The binder covers a patch of strands and loops on the (S)-ureidoglycine aminohydrolase cupin domain-containing protein from Aureimonas, a surface that mixes charged, polar and hydrophobic side chains. It is an antibody Fv, numbered sequentially along VH and VL. Nothing here is measured: the structures are predicted, and each effect reflects a computed assessment of the interface.

Target: MTMPIFNISDDIDLTPAMPAQGREGGSYRRQIWQDSTENGTIIAVWKAESGIYNYPGRDLEETFVVVEGEAIYSQADETPVTIGPGTIVSIAKGVPSRLEILSPFRKLATVIPKP

Starting design: VH: EVQLQESGPSLVKPSQTLSLTCSVTGDSITSDLWSWIRKFPGNKLEYMGYITRKGTTYYHPSLKSRISITRDTSKNQHYLQLSSVTTEDTATYYCANKHLQYWGEGTLVTVSA VL: DIVLTQSPATLSVTPGDSVSLSCRASQSVYRYLHWYQQKSHESPRLLIKYADELESGIPSRFSGSGSGTDFTLSINSVETEDFGMYFCQQDWDLPSTFGGGTKLEIK

Folding the sequences together gives this model.
Amino acid sequence: MTMPIFNISDDIDLTPAMPAQGREGGSYRRQIWQDSTENGTIIAVWKAESGIYNYPGRDLEETFVVVEGEAIYSQADETPVTIGPGTIVSIAKGVPSRLEILSPFRKLATVIPKP
Amino acid sequence: EVQLQESGPSLVKPSQTLSLTCSVTGDSITSDLWSWIRKFPGNKLEYMGYITRKGTTYYHPSLKSRISITRDTSKNQHYLQLSSVTTEDTATYYCANKHLQYWGEGTLVTVSA
Amino acid sequence: DIVLTQSPATLSVTPGDSVSLSCRASQSVYRYLHWYQQKSHESPRLLIKYADELESGIPSRFSGSGSGTDFTLSINSVETEDFGMYFCQQDWDLPSTFGGGTKLEIK
């Protein structure tokens, strides 16, 4: 096992930062690990301030668990729902999504590029 | 059971700063995001802006140079300041939470010489 | 800014009638469209959120439908306490915007 050990509560800064829609500031992402195979699985922590984060359909799959904070979340035309710590979300390839972050927010994400 | 109440002067002269207080009871202001809305004569509503739990703010672009939304968590209050007012700022002002589930009773502010 | 156009501007009905109020967005707001009621001398009250979710404490005679650009508020069997102004509001994009309102009045 050569995977690094990381505490989800550790302070993180990400580059590039993703700006919050209609606000100053944005989101931060730290890649914890990536499988060395081509297009291998990525494990990352994402941290965001309050704001609206719209994502187009991406050429990847993502599953995340909310660790801290609350958000209003929707995929495509689905009815938005409030998500919080312990919520697990799976995002299929090509599916657009929206996060409205309501409080200081962290999620642990597993990302599969080009599944 | 969350209740909001606006307070402040009902008459403001042009070029002055309009200052309003929203008092919140039934919950802590740190548990939500808080906003100000105004309703002009003729039933036009404008979402003026909001303050987040961290204390950062969003402002309507047309007001950005003149507006300030702040809060005092020890008093469980949040505040609106709108500088350099004109008669076009005459409206009923409401405080609310960000998602407009809870509204104050509204206070009419008239801007007149 | 996303413009919301409400129609009709005024709707005159008799208690017991069923009615529909329209809100049309200048671009898609997906399901991020909310409905409010404002009676005389009162503040607005949230009725429907996210196009079709009835807010807690709102009578079931109110319902919402639509997504994207075309939205409808329906009142099944209007009661005397329902007369007043109705506004739609989008919060898909900033700035959040409101429609011009529909006045529901007694015939």

Each candidate is built on and compared with the working design, the best one so far.

## Candidate 1: VL Y50L

Q: What does VL Y50L do in CDR-L2?

A: The modelled interaction gets weaker. The tyrosine lies against target I72 and P80, whereas the leucine variant cannot be placed with confidence. A flat ring may suit this hydrophobic spot better than a branched side chain.

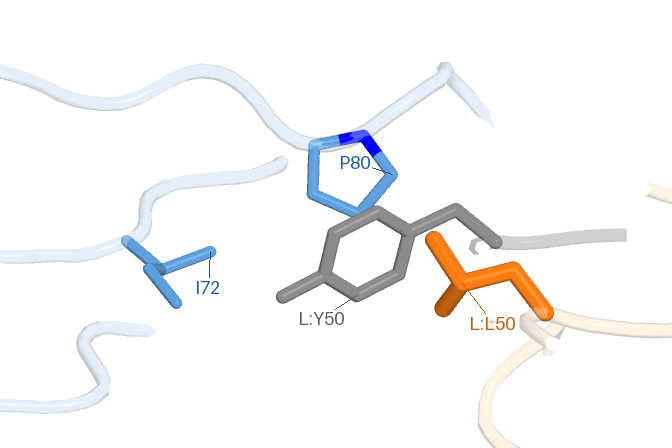
VL Y50L near target I72 and P80, with the old side chain gray, the new one orange and target residues blue. Each close-up shows one of several predicted models, with close polar atoms joined by dashes; some don't hold up in repeat predictions, and the text doesn't count them.

## Candidate 2: VH R53D

Q: What follows from reversing a CDR-H2 charge with VH R53D?

A: The result is a weaker modelled interaction. Arginine forms a salt bridge with target E70 and rests on S103, while aspartate only grazes the surface. Small contacts shift elsewhere, but replacing a complementary charge with a short acid is the likely cost.

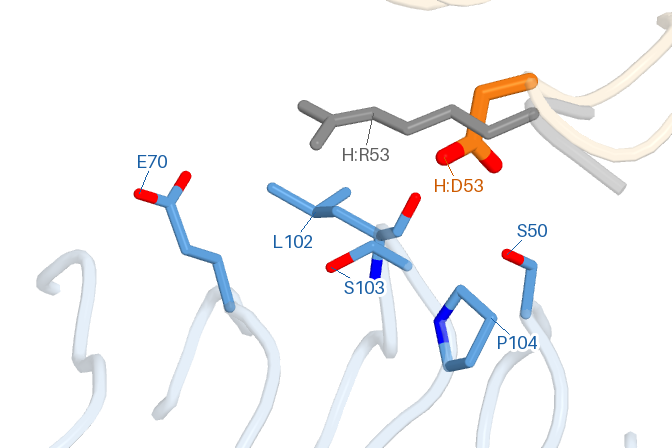
VH R53D with target S50, E70 and L102 to P104.

## Candidate 3: VL Y32K

Q: How does VL Y32K fare in CDR-L1?

A: The modelled interaction becomes much weaker. Tyrosine hydrogen-bonds to target S74 and R98 and packs against P80 and R98. The lysine variant has no reliable pose, though losing the ring and bringing a positive charge near target R98 could both hurt.

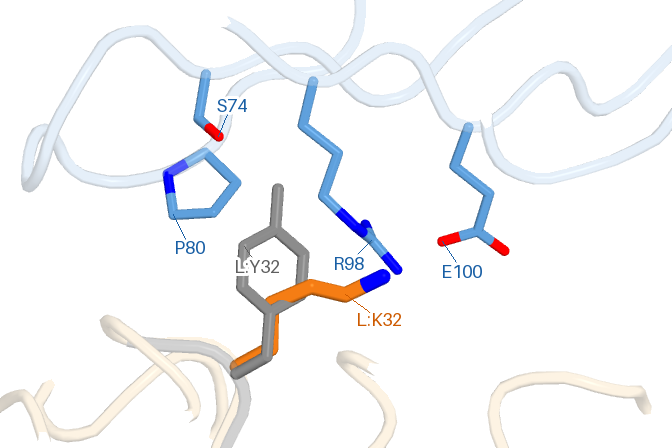
VL Y32K, overlaid on the earlier pose, with target S74, P80, R98 and E100.

## Candidate 4: VL D93S

Q: What happens with VL D93S in CDR-L3?

A: The modelled interaction is essentially unchanged, and the aspartate stays. It hydrogen-bonds to target Q21, while serine makes no lasting contact, so that bond appears dispensable.

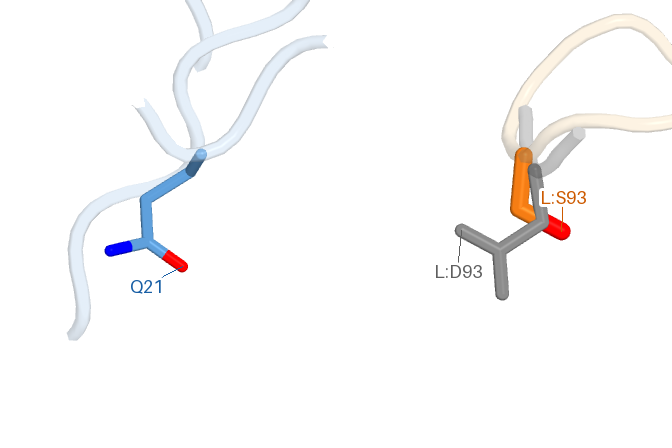
VL D93S beside target Q21.

## Candidate 5: VH K98R

Q: What comes of exchanging basic residues in CDR-H3 with VH K98R?

A: The modelled interaction gets stronger, and the edit joins the working design. Both residues form a salt bridge with target E100, but arginine's broad guanidinium group may meet the carboxylate with better geometry. VH K54 also gains contact with target P104.

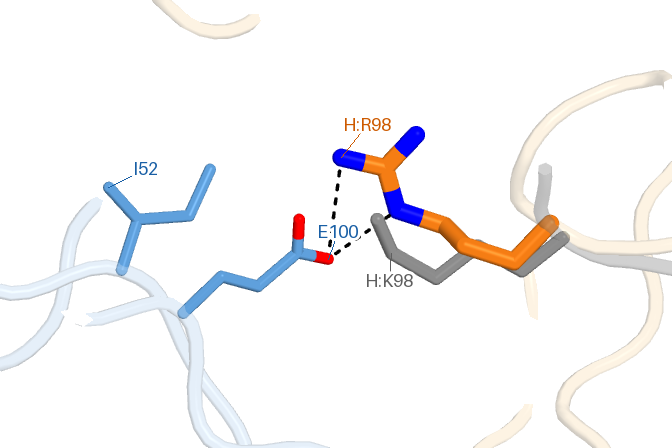
VH K98R with target I52 and E100.

## Candidate 6: VH L33Y

Q: What does a ring in CDR-H1, VH L33Y, bring?

A: It makes the modelled interaction much weaker. Leucine only brushes target L102. Tyrosine packs against it and hydrogen-bonds to target S50 and the backbone of I101 and L102, while VH T52 loses contact with S50. Accommodating the longer, polar side chain may cost more than its bonds return.

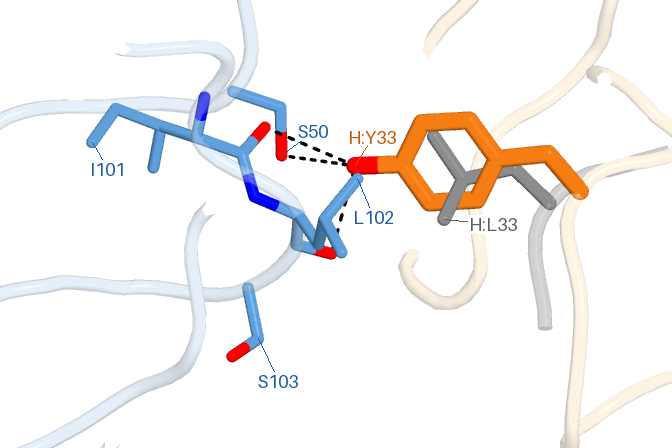
VH L33Y with target S50 and I101 to S103.

## Candidate 7: VL W92Y

Q: How does VL W92Y affect the design in CDR-L3?

A: A stronger modelled interaction results, so tyrosine is carried forward. Both residues pack against target R98 and hydrogen-bond to it through their backbone. Tyrosine also touches target N54, but so does tryptophan in the starting design, leaving the gain largely unexplained.

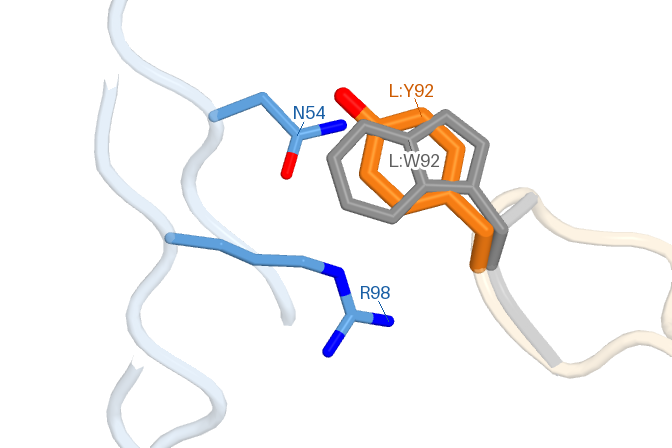
VL W92Y beside target N54 and R98.

## Candidate 8: VH T56W, VL Y32A, VL Y92H

Q: What do VH T56W (CDR-H2), VL Y32A (CDR-L1) and VL Y92H (CDR-L3) do together?

A: The modelled interaction weakens sharply. Tryptophan gives up threonine's hydrogen bond to target R23, and alanine loses the tyrosine's hold on S74, P80 and R98. Histidine keeps the backbone bond to target R98 and adds one to N54, but stops packing on R98. Losing VL Y32 is a plausible cause, given candidate 3, though the edits cannot be separated.

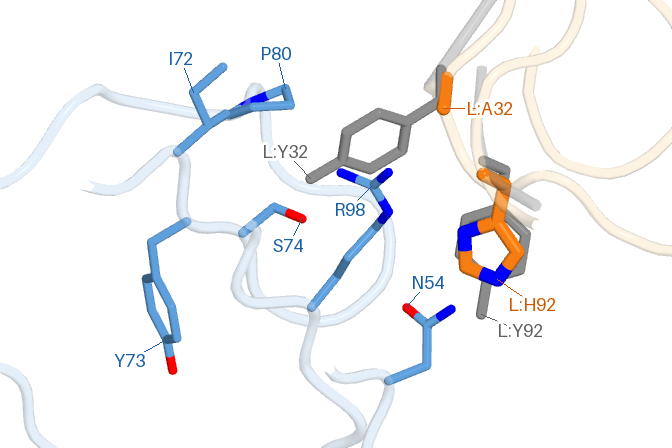
VL Y92H and Y32A with target N54, S74, P80 and R98.

## Candidate 9: VL R31N

Q: What is the effect of VL R31N in CDR-L1?

A: The modelled interaction is far weaker. Arginine lies along target D77 and E78 and hydrogen-bonds to T79, whereas asparagine only bonds to the backbone of D77 and E78. This acidic loop seems to prefer a long, positive side chain.

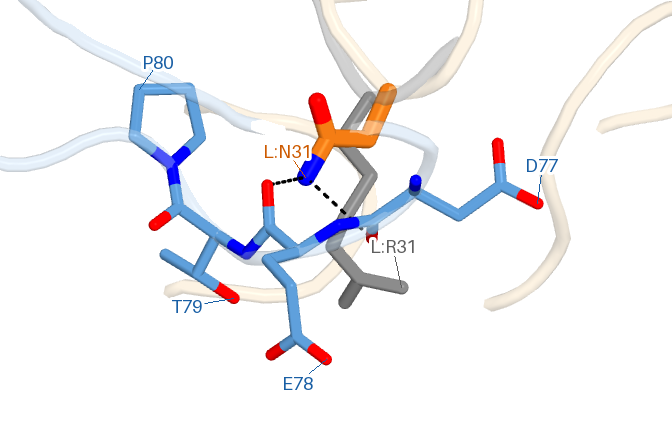
VL R31N along target D77 to P80.

## Candidate 10: VL R31K, D52N, D91Y

Q: How do VL R31K, D52N and D91Y, spread across the VL CDRs, fare?

A: Together they leave a much weaker modelled interaction. Lysine keeps the charge but only skims the loop that arginine grips, and asparagine goes from aspartate's lack of contact to grazing target T79. Tyrosine removes an acid near target E100, packs on I52 and keeps the backbone bond to R98. Any benefit from that is outweighed, with no single edit clearly responsible.

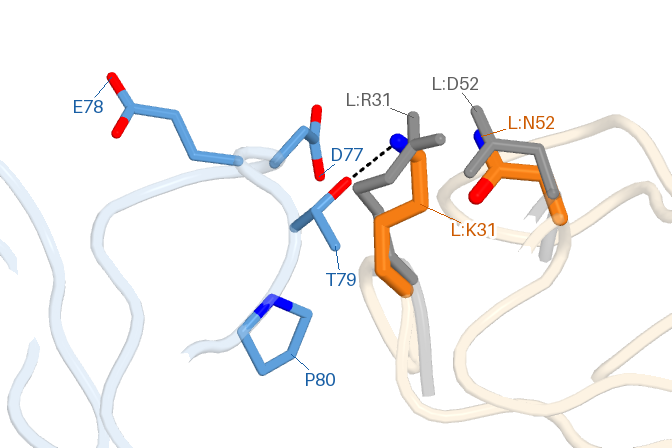
VL R31K and D52N near target D77 to P80.

## Candidate 11: VH R98Y

Q: What happens when VH R98Y puts a ring in CDR-H3?

A: The modelled interaction gets much weaker. The salt bridge to target E100 gives way to a hydrogen bond and packing on E100 and L102. VH H99 loses its bond to E100, and VH T52 and T56 lose contacts too. Positive charge appears to matter more here than bulk.

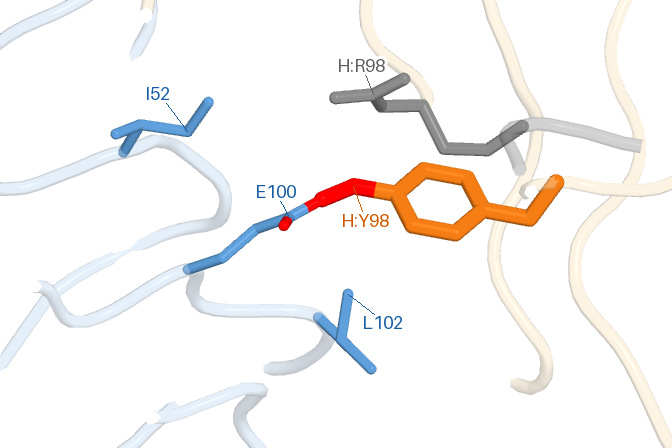
VH R98Y with target I52, E100 and L102.

## Candidate 12: VL D93G

Q: What does removing a CDR-L3 side chain with VL D93G do?

A: It weakens the modelled interaction. Aspartate's hydrogen bonds to target Q21 and N54 vanish, and neighbors VL Y92 and L94 lose contacts with N54 and Q21, respectively. Since serine is tolerated here, glycine's flexibility may be the problem.

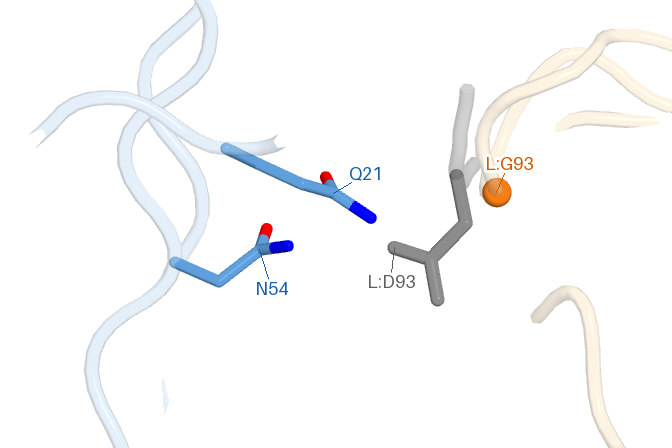
VL D93G with target Q21 and N54.

## Candidate 13: VL Y50K

Q: How does VL Y50K play out in CDR-L2?

A: A far weaker modelled interaction follows. Lysine touches target P80, as tyrosine does, and adds a hydrogen bond to its backbone. Alongside the leucine result, this suggests that the ring's fit against proline is hard to replace.

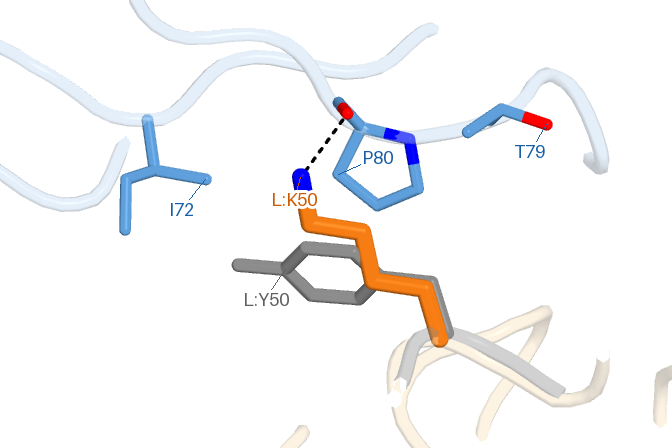
VL Y50K near target I72, T79 and P80.

## Candidate 14: VL R31Y, Y50W, L94F

Q: What comes of aromatic edits across the VL CDRs, R31Y, Y50W and L94F?

A: The modelled interaction weakens greatly. Tyrosine covers target D77 to T79 without arginine's charge or hydrogen bond. Tryptophan adds target I72 to the P80 contact, while phenylalanine loses leucine's packing on I52. VH contacts rearrange as well. Losing VL R31 may contribute, but no edit is isolated.

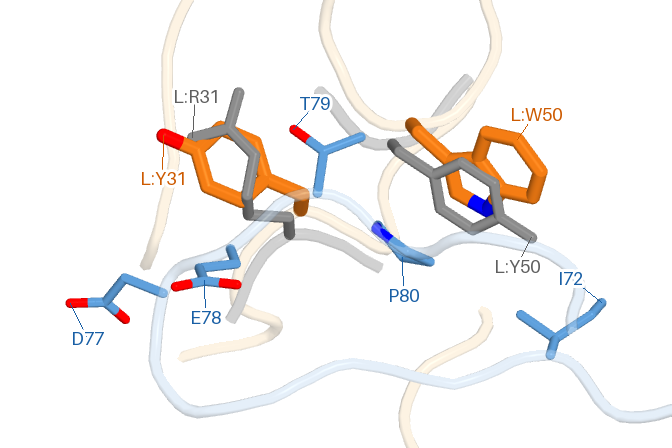
VL R31Y and Y50W with target I72 and D77 to P80.

## Candidate 15: VH T52D, VL D52T, VL Y92Q

Q: What do VH T52D (CDR-H2), VL D52T (CDR-L2) and VL Y92Q (CDR-L3) do in combination?

A: The modelled interaction strengthens, and all three enter the working design. Aspartate keeps threonine's contact with target S50 and adds a salt bridge to R23, whose hydrogen bond passes from VH T56 to VH Y50. VL position 52 has no stable contact before or after. Glutamine sheds tyrosine's packing but keeps the backbone bond to target R98. The new charge pair is an appealing explanation, although credit belongs to the set.

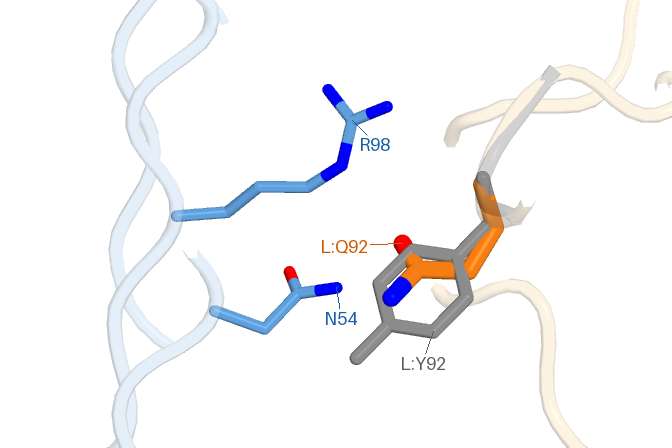
VL Y92Q beside target N54 and R98.

## Candidate 16: VH L33F

Q: How does VH L33F fare in CDR-H1?

A: The modelled interaction holds about level, so leucine remains. Phenylalanine packs against target S50 and L102, where leucine hardly reaches, but VH R53 loses its salt bridge to E70. Gains and losses may cancel, and the contrast with tyrosine hints that the hydroxyl is what fits poorly.

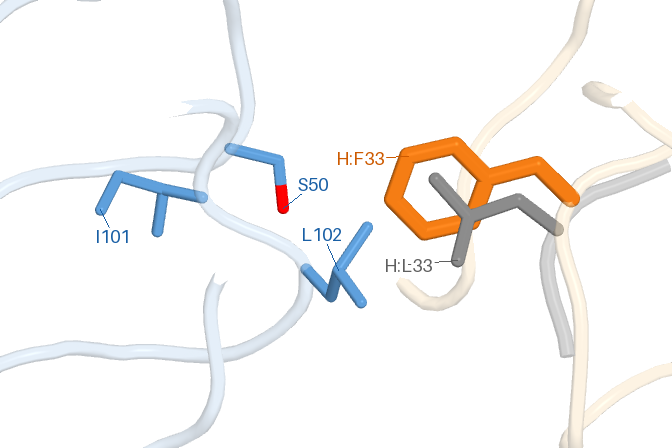
VH L33F with target S50, I101 and L102.

## Candidate 17: VH D52E, VH R98N, VL Y30F

Q: What follows from VH D52E (CDR-H2), VH R98N (CDR-H3) and VL Y30F (CDR-L1)?

A: The modelled interaction ends up much weaker. Glutamate keeps the bridge to target R23 but leaves S50, and phenylalanine touches A76 just as tyrosine does. Asparagine loses the bridge to target E100, and VH R53 loses its own to E70. Those missing charge pairs are likely contributors, though the edits are confounded.

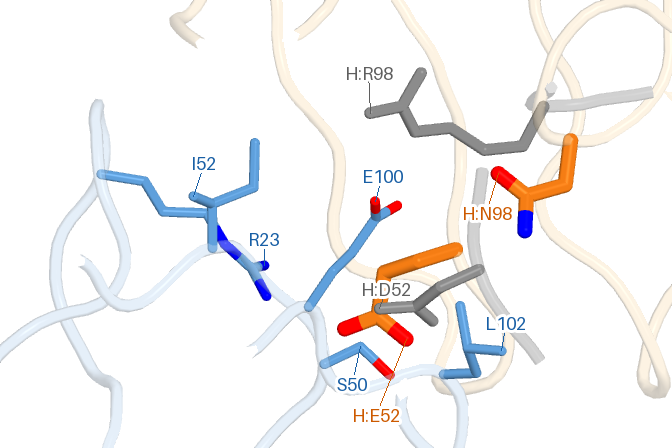
VH D52E and R98N with target R23, S50, E100 and L102.

## Candidate 18: VL R31N

Q: What does VL R31N do in the current working design?

A: The modelled interaction again gets weaker, though less severely. Asparagine keeps the hydrogen bond to target D77's backbone but loses arginine's bond to T79 and its packing on D77, T79 and P80. A new bond from VH D52 to target S50 apparently cannot compensate.

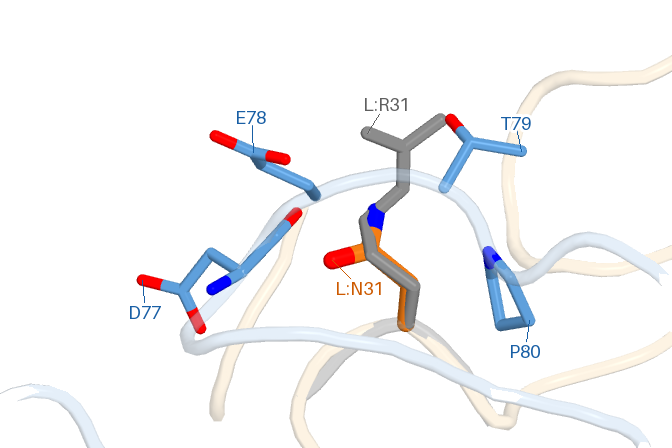
VL R31N beside target D77 to P80.

## What the target wants

The best design overall is candidate 15, whose predicted interaction is confident and far stronger than the starting design's. Its net edits are VH T52D, VH K98R, VL D52T and VL W92Q.

Final design: VH: EVQLQESGPSLVKPSQTLSLTCSVTGDSITSDLWSWIRKFPGNKLEYMGYIDRKGTTYYHPSLKSRISITRDTSKNQHYLQLSSVTTEDTATYYCANRHLQYWGEGTLVTVSA VL: DIVLTQSPATLSVTPGDSVSLSCRASQSVYRYLHWYQQKSHESPRLLIKYATELESGIPSRFSGSGSGTDFTLSINSVETEDFGMYFCQQDQDLPSTFGGGTKLEIK

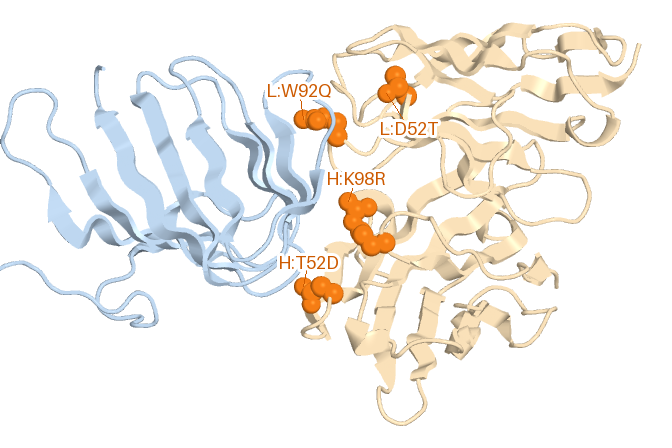
The final complex, with the target pale blue, the binder pale orange and side chains that differ from the start as orange spheres.

The predictions favor arginines facing the target's acidic sites: VH R98 at E100, VH R53 at E70, and VL R31 along the D77 to P80 loop. They also favor tyrosine at VL 32, against target S74, P80 and R98, and at VL 50, against P80. An aspartate at VH 52 complements target R23, though its support comes only from a combined edit.

Other positions look more forgiving. VL 92 keeps its backbone bond to target R98 with every side chain tried, VL 93 accepts aspartate or serine, and VH 33 takes leucine or phenylalanine.

The predictions argue against removing those arginines' charges, replacing either key tyrosine with a nonaromatic residue, and placing glycine at VL 93 or tyrosine at VH 33. On this surface, extra contacts alone do not ensure a stronger modelled interaction.